# Editing a minibinder against a GreA/GreB domain protein

The starting design is a helical minibinder of 76 residues, set against a transcription elongation factor GreA/GreB C-terminal domain-containing protein from Alphaproteobacteria. All structures and binding effects here are computed, not measured.

Target: MERNVSKLSTFKLQPEILVGENEHRKLLVLALSGVGHTADAADDLLYELERARIRPDHALPPDTVRMGSTVRYRTEAGETRQVRLVYPGAADISQGAVSVLTPVGTALIGLRTGQSITWTTRDGRRSVLTILEVTDPSEPDPEFPSAA

Starting binder: PNEDSYSEAETGAAFDEFVALFKEIRRAQPGLSDLEIMMRVGQRLSISMLRRLANEFDDERTARRFQEVIANREAQ

Predicted complex (target, then binder):
Amino acid sequence: MERNVSKLSTFKLQPEILVGENEHRKLLVLALSGVGHTADAADDLLYELERARIRPDHALPPDTVRMGSTVRYRTEAGETRQVRLVYPGAADISQGAVSVLTPVGTALIGLRTGQSITWTTRDGRRSVLTILEVTDPSEPDPEFPSAA
Amino acid sequence: PNEDSYSEAETGAAFDEFVALFKEIRRAQPGLSDLEIMMRVGQRLSISMLRRLANEFDDERTARRFQEVIANREAQ
């Protein structure tokens, strides 16, 4: 009875992600060509892409996180956050646009509503996030078209 | 002739070849920066493939990276 293995100290959630065939190719090239990203972010994205389940882009469930999606998620601390997942050149914190080549962006891609994933924050800590809602990238607010 | 009409398979091939060459060079010379590897990949890909890759990205930084590779190759 000397083995003291604590299962509570090792939680790892790594669901299979779904990525569209064309988007998968673009993300691979992005991760390898990466301008303005860290080596760790590129390696993390490559890892997720290598294990991804690939489908035709039009066949992804609508609640699948893809490039351009607006995603609401819950942190392990219970905080709710909302971001739009973008390519690096469109990243803009003031607009809530987060690059896929960041720790949180890499964690989000390919998940669906209700899924949770273990990821490593920028300060090196493990955390879990849970997808609450995904909005189709074709959404959004076109800036006041009905100014009557 | 409309290049978009035959491009899906050829674009996929350009992506696949880029990835294969990049990984090969990085594995052989892990000390190279991404830009150095990109330049070497650019020497092995056709200009047509490089333009296809550049055209697939709306992201200005990524597209500019490919244009730099093309320009560097053409300047020799």

The binder's first helix lays Phe15, Phe18, Val19 and Phe22 across a hydrophobic patch formed by target Leu28, Val29 and Leu32, with salt bridges alongside. Helix 2 meets target Ser33, the loop after helix 3 reaches target Tyr87 and Gly89, and helix 4 rests near target Val35. Each mutant is compared with the incumbent, the best design so far.

## D16I

Binder Asp16, in helix 1, forms a salt bridge with target Arg25. How does predicted affinity change with D16I?

Result: It rises, and the edit is kept. Ile16 leans on target Arg25 and the binder shifts, trading polar contacts elsewhere. The gain may owe more to that repositioning than to isoleucine itself.

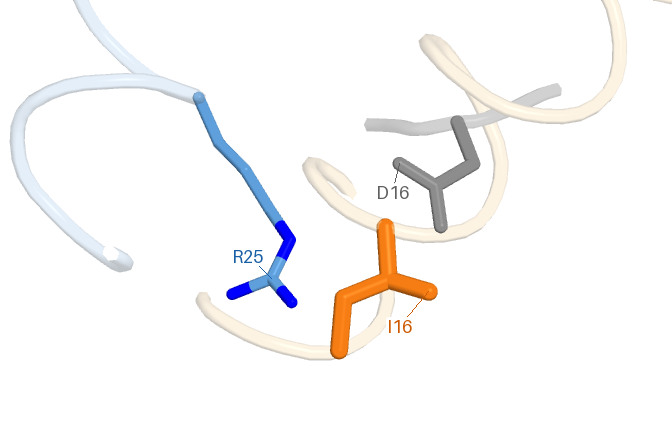
D16I beside target Arg25, with the old side chain gray, the new one orange and target residues blue. Dashes in these pictures mark polar contacts in a single prediction; the text counts only contacts that most of the models share.

## D34K+D59L

Binder Asp34, in helix 2, touches target Val35 near the like-charged Asp43, while loop residue Asp59 meets target Pro88. Is D34K+D59L positive, negative or null for predicted affinity?

Result: Negative, so the incumbent stays. In a shifted pose, Lys34 pairs with target Asp43 and hydrogen-bonds to the target backbone, but Leu59 only grazes target Gly89. Losing Asp59 may outweigh the new bonds, though neither edit is isolated.

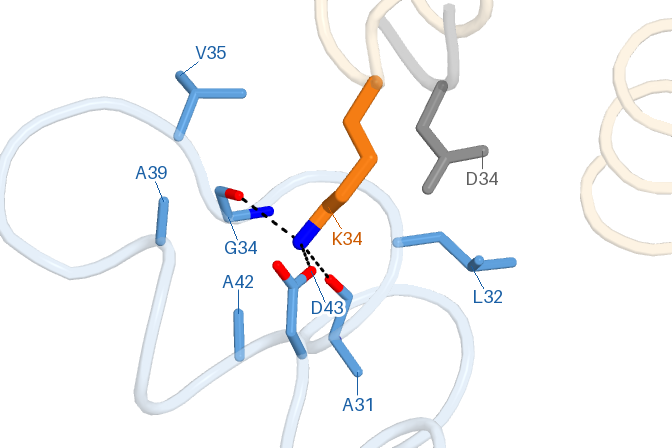
D34K with target Ala31, Leu32, Gly34, Val35 and Asp43.

## V19I+A54R+F57Q

Binder Val19, in helix 1, contacts target Arg25 and Leu28. Ala54, in helix 3, has no lasting partner, and loop residue Phe57 covers target Lys26, Val29, Leu30 and Tyr87. Would V19I+A54R+F57Q be expected to mature affinity?

Result: Yes, predicted affinity improves, and all three edits carry forward. Ile19 spans target Leu28, Val29 and Leu32, Arg54 stays free, and Gln57 skims target Val29. The binder resettles, bringing its Asp58 against target Lys26 and Tyr87. Fuller hydrophobic packing or the new loop contacts could be responsible.

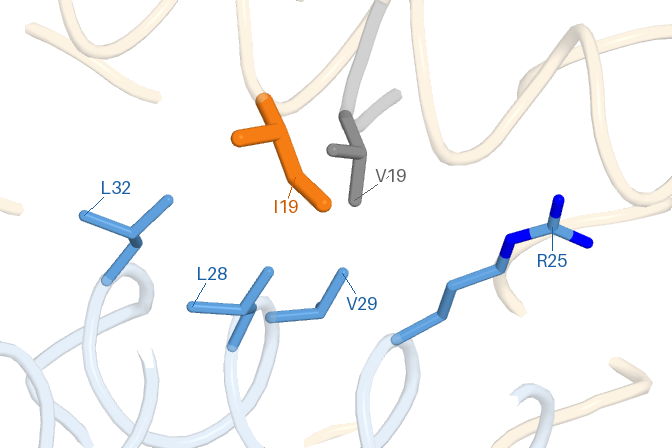
V19I with target Arg25, Leu28, Val29 and Leu32.

## F18L+K23A+R61L

In binder helix 1, Phe18 rests on target Val29 and Lys23 pairs with target Glu50. Arg61, in helix 4, touches target Val35 and Gly89. Is F18L+K23A+R61L neutral for binding?

Result: No, it is predicted to be highly detrimental and is dropped. Both leucines retain the old partners, but the salt bridge disappears and binder Ile19 loses target Val29 and Leu32. Those losses along helix 1 plausibly add up.

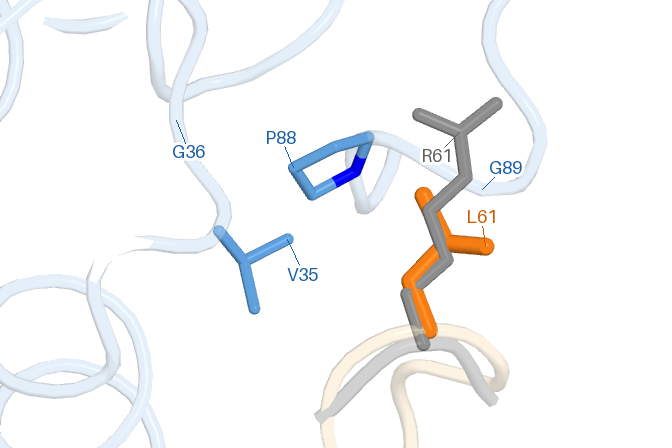
R61L with target Val35, Gly36, Pro88 and Gly89.

## D59F

In the binder's loop, Asp59 now lies against target Leu30 and Tyr87 and hydrogen-bonds to the backbone of target Gly89. Is the D59F mutant a stronger or weaker binder than the incumbent?

Result: Much weaker by prediction, and it is not kept. The mutant cannot be placed reliably on the target. Phenylalanine's bulk and inability to make that hydrogen bond are likely causes.

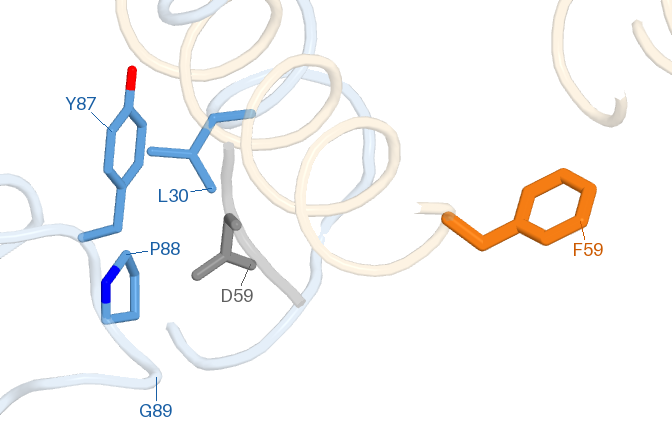
D59F overlaid on the earlier design's pose, with target Leu30, Tyr87, Pro88 and Gly89.

## R61G

Binder Arg61 extends from helix 4 to target Val35 and Gly89. Will the target be bound less tightly after R61G?

Result: No, more tightly in the model, making this the incumbent. Gly61 merely brushes target Val35, so the contacts do not explain the gain.

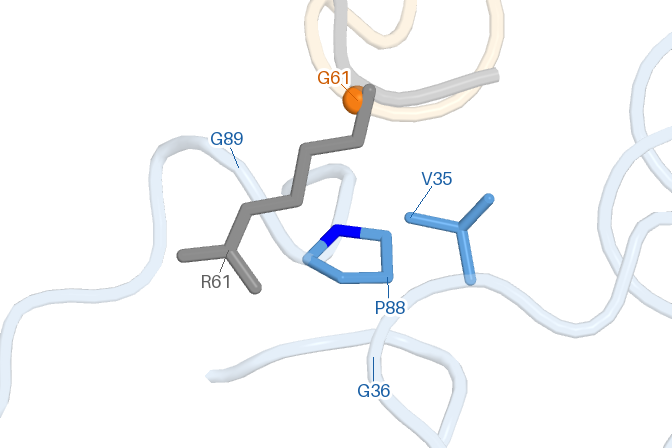
R61G with target Val35, Gly36, Pro88 and Gly89.

## F15W+R65L

Binder Phe15, in helix 1, covers target Arg25, Lys26 and Val29. Arg65, in helix 4, touches target Val35 and hydrogen-bonds to the backbone of target Ser33. What happens to predicted affinity with F15W+R65L?

Result: It falls sharply, with no dependable binding arrangement, and the incumbent stays. Tryptophan may be too large, and leucine's side chain cannot hydrogen-bond. Either could contribute.

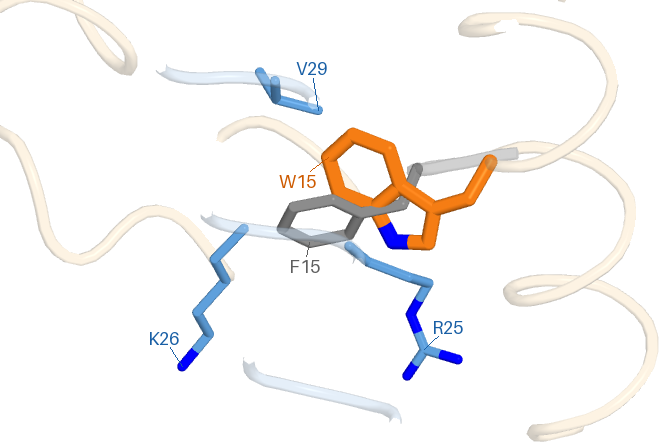
F15W with target Arg25, Lys26 and Val29.

## I16D+D34P

Binder Ile16, in helix 1, now scarcely reaches target Arg25, while Asp34, in helix 2, meets target Gly34. Does I16D+D34P rate as positive, negative or null?

Result: Positive for predicted affinity, and both edits are kept. The restored Asp16 regains its salt bridge with target Arg25, and Pro34 nestles against target Ser33 and Gly34. Isoleucine may have lost its use as the pose moved, and proline may steady the start of its helix, but their shares are unknown.

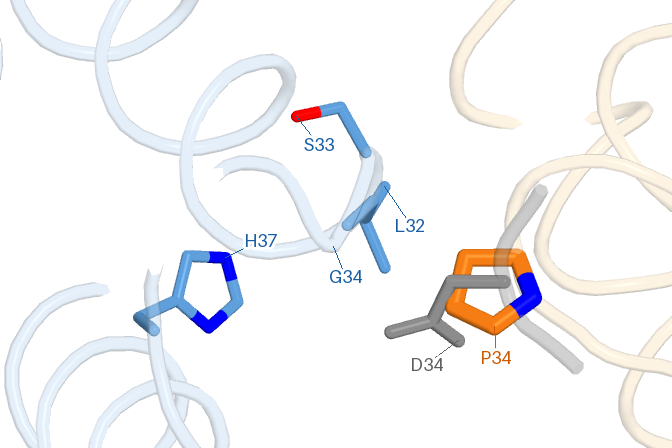
D34P with target Leu32, Ser33, Gly34 and His37.

## F15D

The ring of binder Phe15 still lies over target Arg25, Lys26 and Val29. Would F15D count as an affinity-maturing edit?

Result: No, it erodes predicted affinity and is discarded. Asp15 still touches target Arg25 and Val29, but both it and binder Asp58 lose packing against target Lys26. Despite the positive charges nearby, this site appears to prefer a broad nonpolar surface.

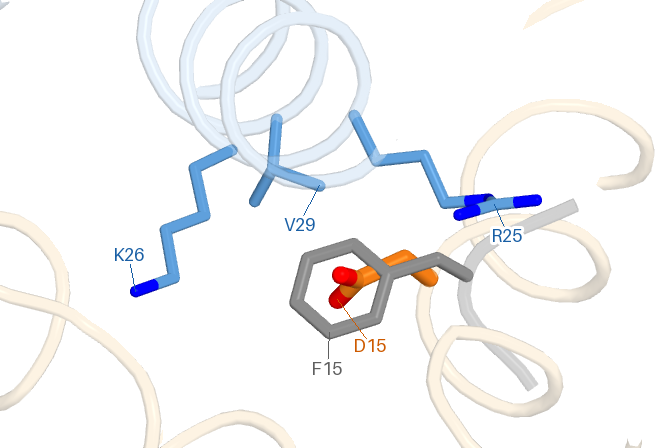
F15D with target Arg25, Lys26 and Val29.

## R65K

Binder Arg65, in helix 4, bonds to the target's Ser33 backbone and contacts its Val35. Is R65K neutral as far as binding goes?

Result: Yes, about neutral by prediction, so arginine stays. Lys65 keeps the contact with target Val35 without the hydrogen bond, suggesting that the bond is dispensable when a long, positive side chain remains.

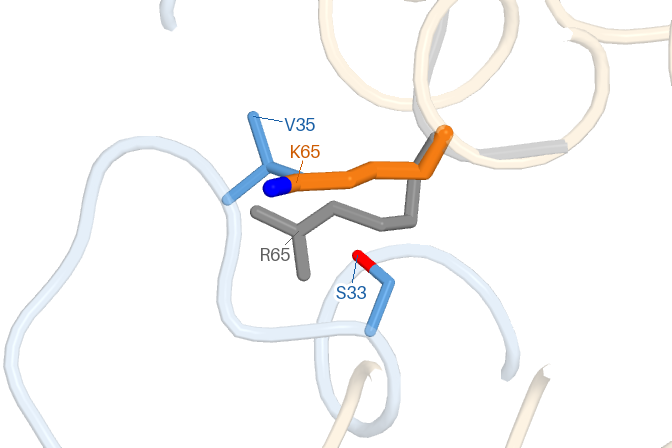
R65K with target Ser33 and Val35.

## G12Q

Binder Gly12, in helix 1, makes only glancing contact with target Arg25. Does G12Q give a stronger or weaker binder?

Result: Neither, it is predicted to be about on par and is not adopted. Gln12 hydrogen-bonds to target Asn22 and lies along target Arg25. Restraining a flexible side chain at the interface's edge may cost what those contacts earn.

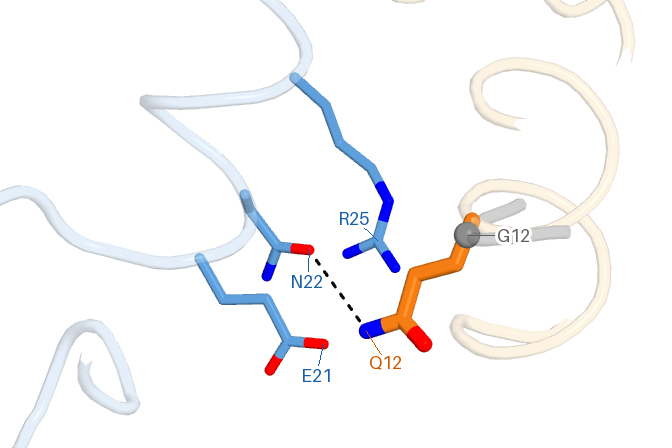
G12Q with target Glu21, Asn22 and Arg25.

## G12D+R26K+T62D

In binder helix 1, Gly12 grazes target Arg25, and Arg26 grazes target Leu32 and Leu46. Thr62, in helix 4, lightly meets target Val29, Leu30, Ser33 and Val35. Will the target be held less tightly after G12D+R26K+T62D?

Result: Yes, less tightly as computed, and the incumbent stands. Asp12 forms a salt bridge with target Arg25, and Asp62 hydrogen-bonds to the target's Ser33 and Leu30 backbone. Lys26 finds no stable partner, and binder Pro34 leaves target Gly34. Burying a charge at position 62 is one possible cost.

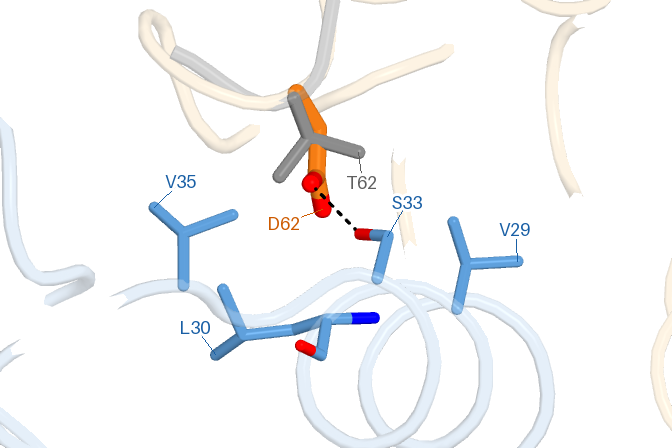
T62D with target Val29, Leu30, Ser33 and Val35.

## G12D+D59F

Binder Gly12 sits at the fringe of target Arg25, while loop residue Asp59 engages target Leu30, Tyr87 and Gly89. How does predicted affinity respond to G12D+D59F?

Result: It falls steeply, and neither edit is kept. Asp12 pairs with target Arg25, and Phe59 contacts target Leu30, Val35, Pro88 and Gly89 but lacks the backbone hydrogen bond. D59F is the likelier cause, having fared badly alone.

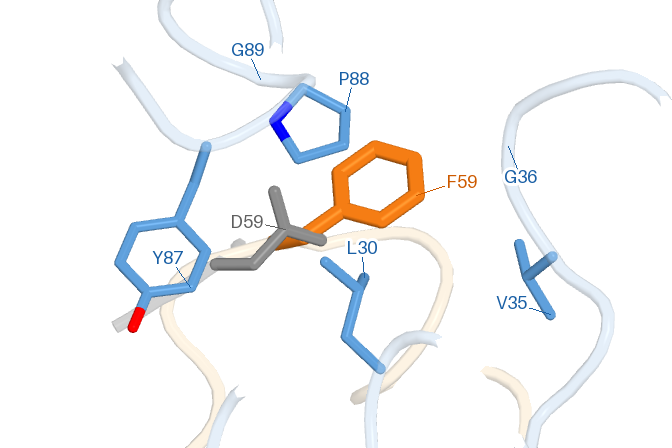
D59F with target Leu30, Val35, Tyr87, Pro88 and Gly89.

## M38Q+T62L+R65I

Binder Met38, in helix 2, rests on target Ser33. In helix 4, Thr62 skims the surface around target Leu30, and Arg65 holds target Ser33 and Val35. Is M38Q+T62L+R65I positive, negative or null?

Result: Negative for predicted affinity, so it is set aside. Leu62 reaches target Lys26, Val29, Leu30 and Tyr87, and Ile65 meets target Val29 and Ser33. However, Gln38 hardly reaches target Ser33, and binder Asp58 loses its salt bridge with target Lys26. The added hydrophobic bulk may displace more useful contacts.

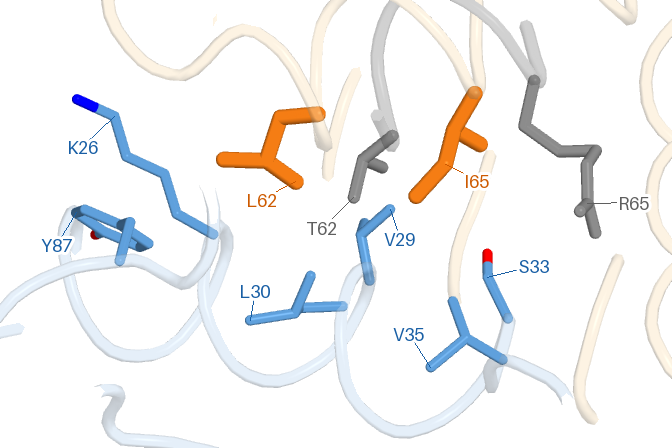
T62L+R65I with target Lys26, Val29, Leu30, Ser33, Val35 and Tyr87.

## R26W

Binder Arg26, in helix 1, just brushes target Leu32 and Leu46. Would R26W mature affinity?

Result: No, predicted affinity stays roughly flat, and arginine remains. Trp26 settles against both target leucines, but the closer contact brings no evident benefit.

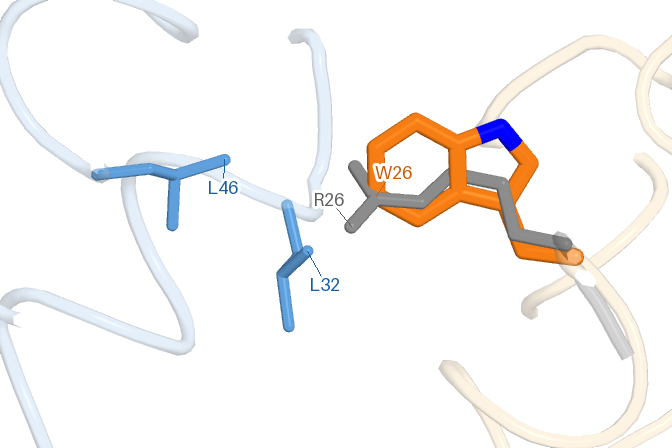
R26W with target Leu32 and Leu46.

## F22K+P34T+D59L

Binder Phe22, in helix 1, covers target Leu32, and Pro34, in helix 2, meets target Ser33 and Gly34. Loop residue Asp59 engages target Leu30, Tyr87 and Gly89. Is F22K+P34T+D59L a neutral change?

Result: No, it is predicted to be severely detrimental and is dropped. No trustworthy pose emerges. Placing a charge on the hydrophobic patch, removing proline and losing the loop's hydrogen bond could each play a part.

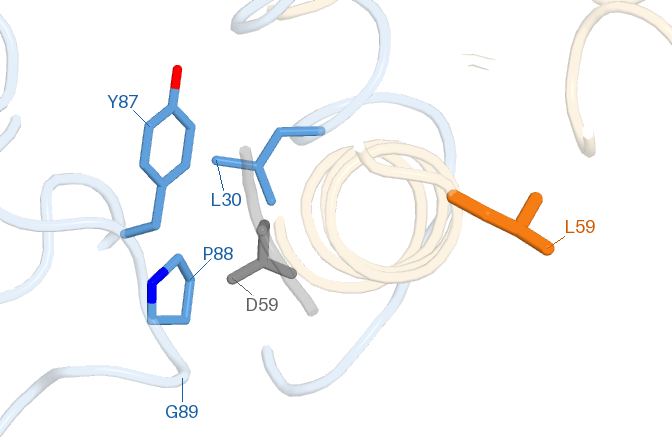
D59L overlaid on the earlier design's pose, with target Leu30, Tyr87, Pro88 and Gly89.

## V19I+D34P+A54R+F57Q+R61G

The best design overall carries these edits, with Asp16 restored, and is predicted to bind far better than the start through a confidently modelled interface.

Final binder: PNEDSYSEAETGAAFDEFIALFKEIRRAQPGLSPLEIMMRVGQRLSISMLRRLRNEQDDEGTARRFQEVIANREAQ

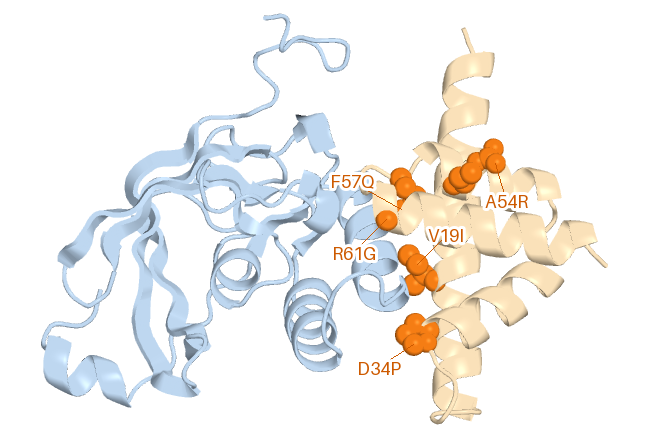
The final complex, with the target pale blue, the binder pale orange and side chains that differ from the start as orange spheres.

## What does this target want from a binder?

The predictions favor a hydrophobic face over target Leu28, Val29 and Leu32, supplied by binder Phe15, Phe18, Ile19, Phe22 and Phe66. Around it they favor aspartates: binder Asp16 and Asp58 pair with target Arg25 and Lys26, and Asp59 bonds to the backbone of target Gly89. Along target Ser33 to Val35, the favored binder offers Pro34, Met38, glycine at 61, and arginine or lysine at 65.

The predictions argue against aspartate at binder position 15 and against large hydrophobic residues at 59, where every mutant carrying one fares worse. Extra contacts from positions 12 and 26 bring no computed gain, so preserving the hydrophobic face and its polar border appears to matter more than enlarging the interface.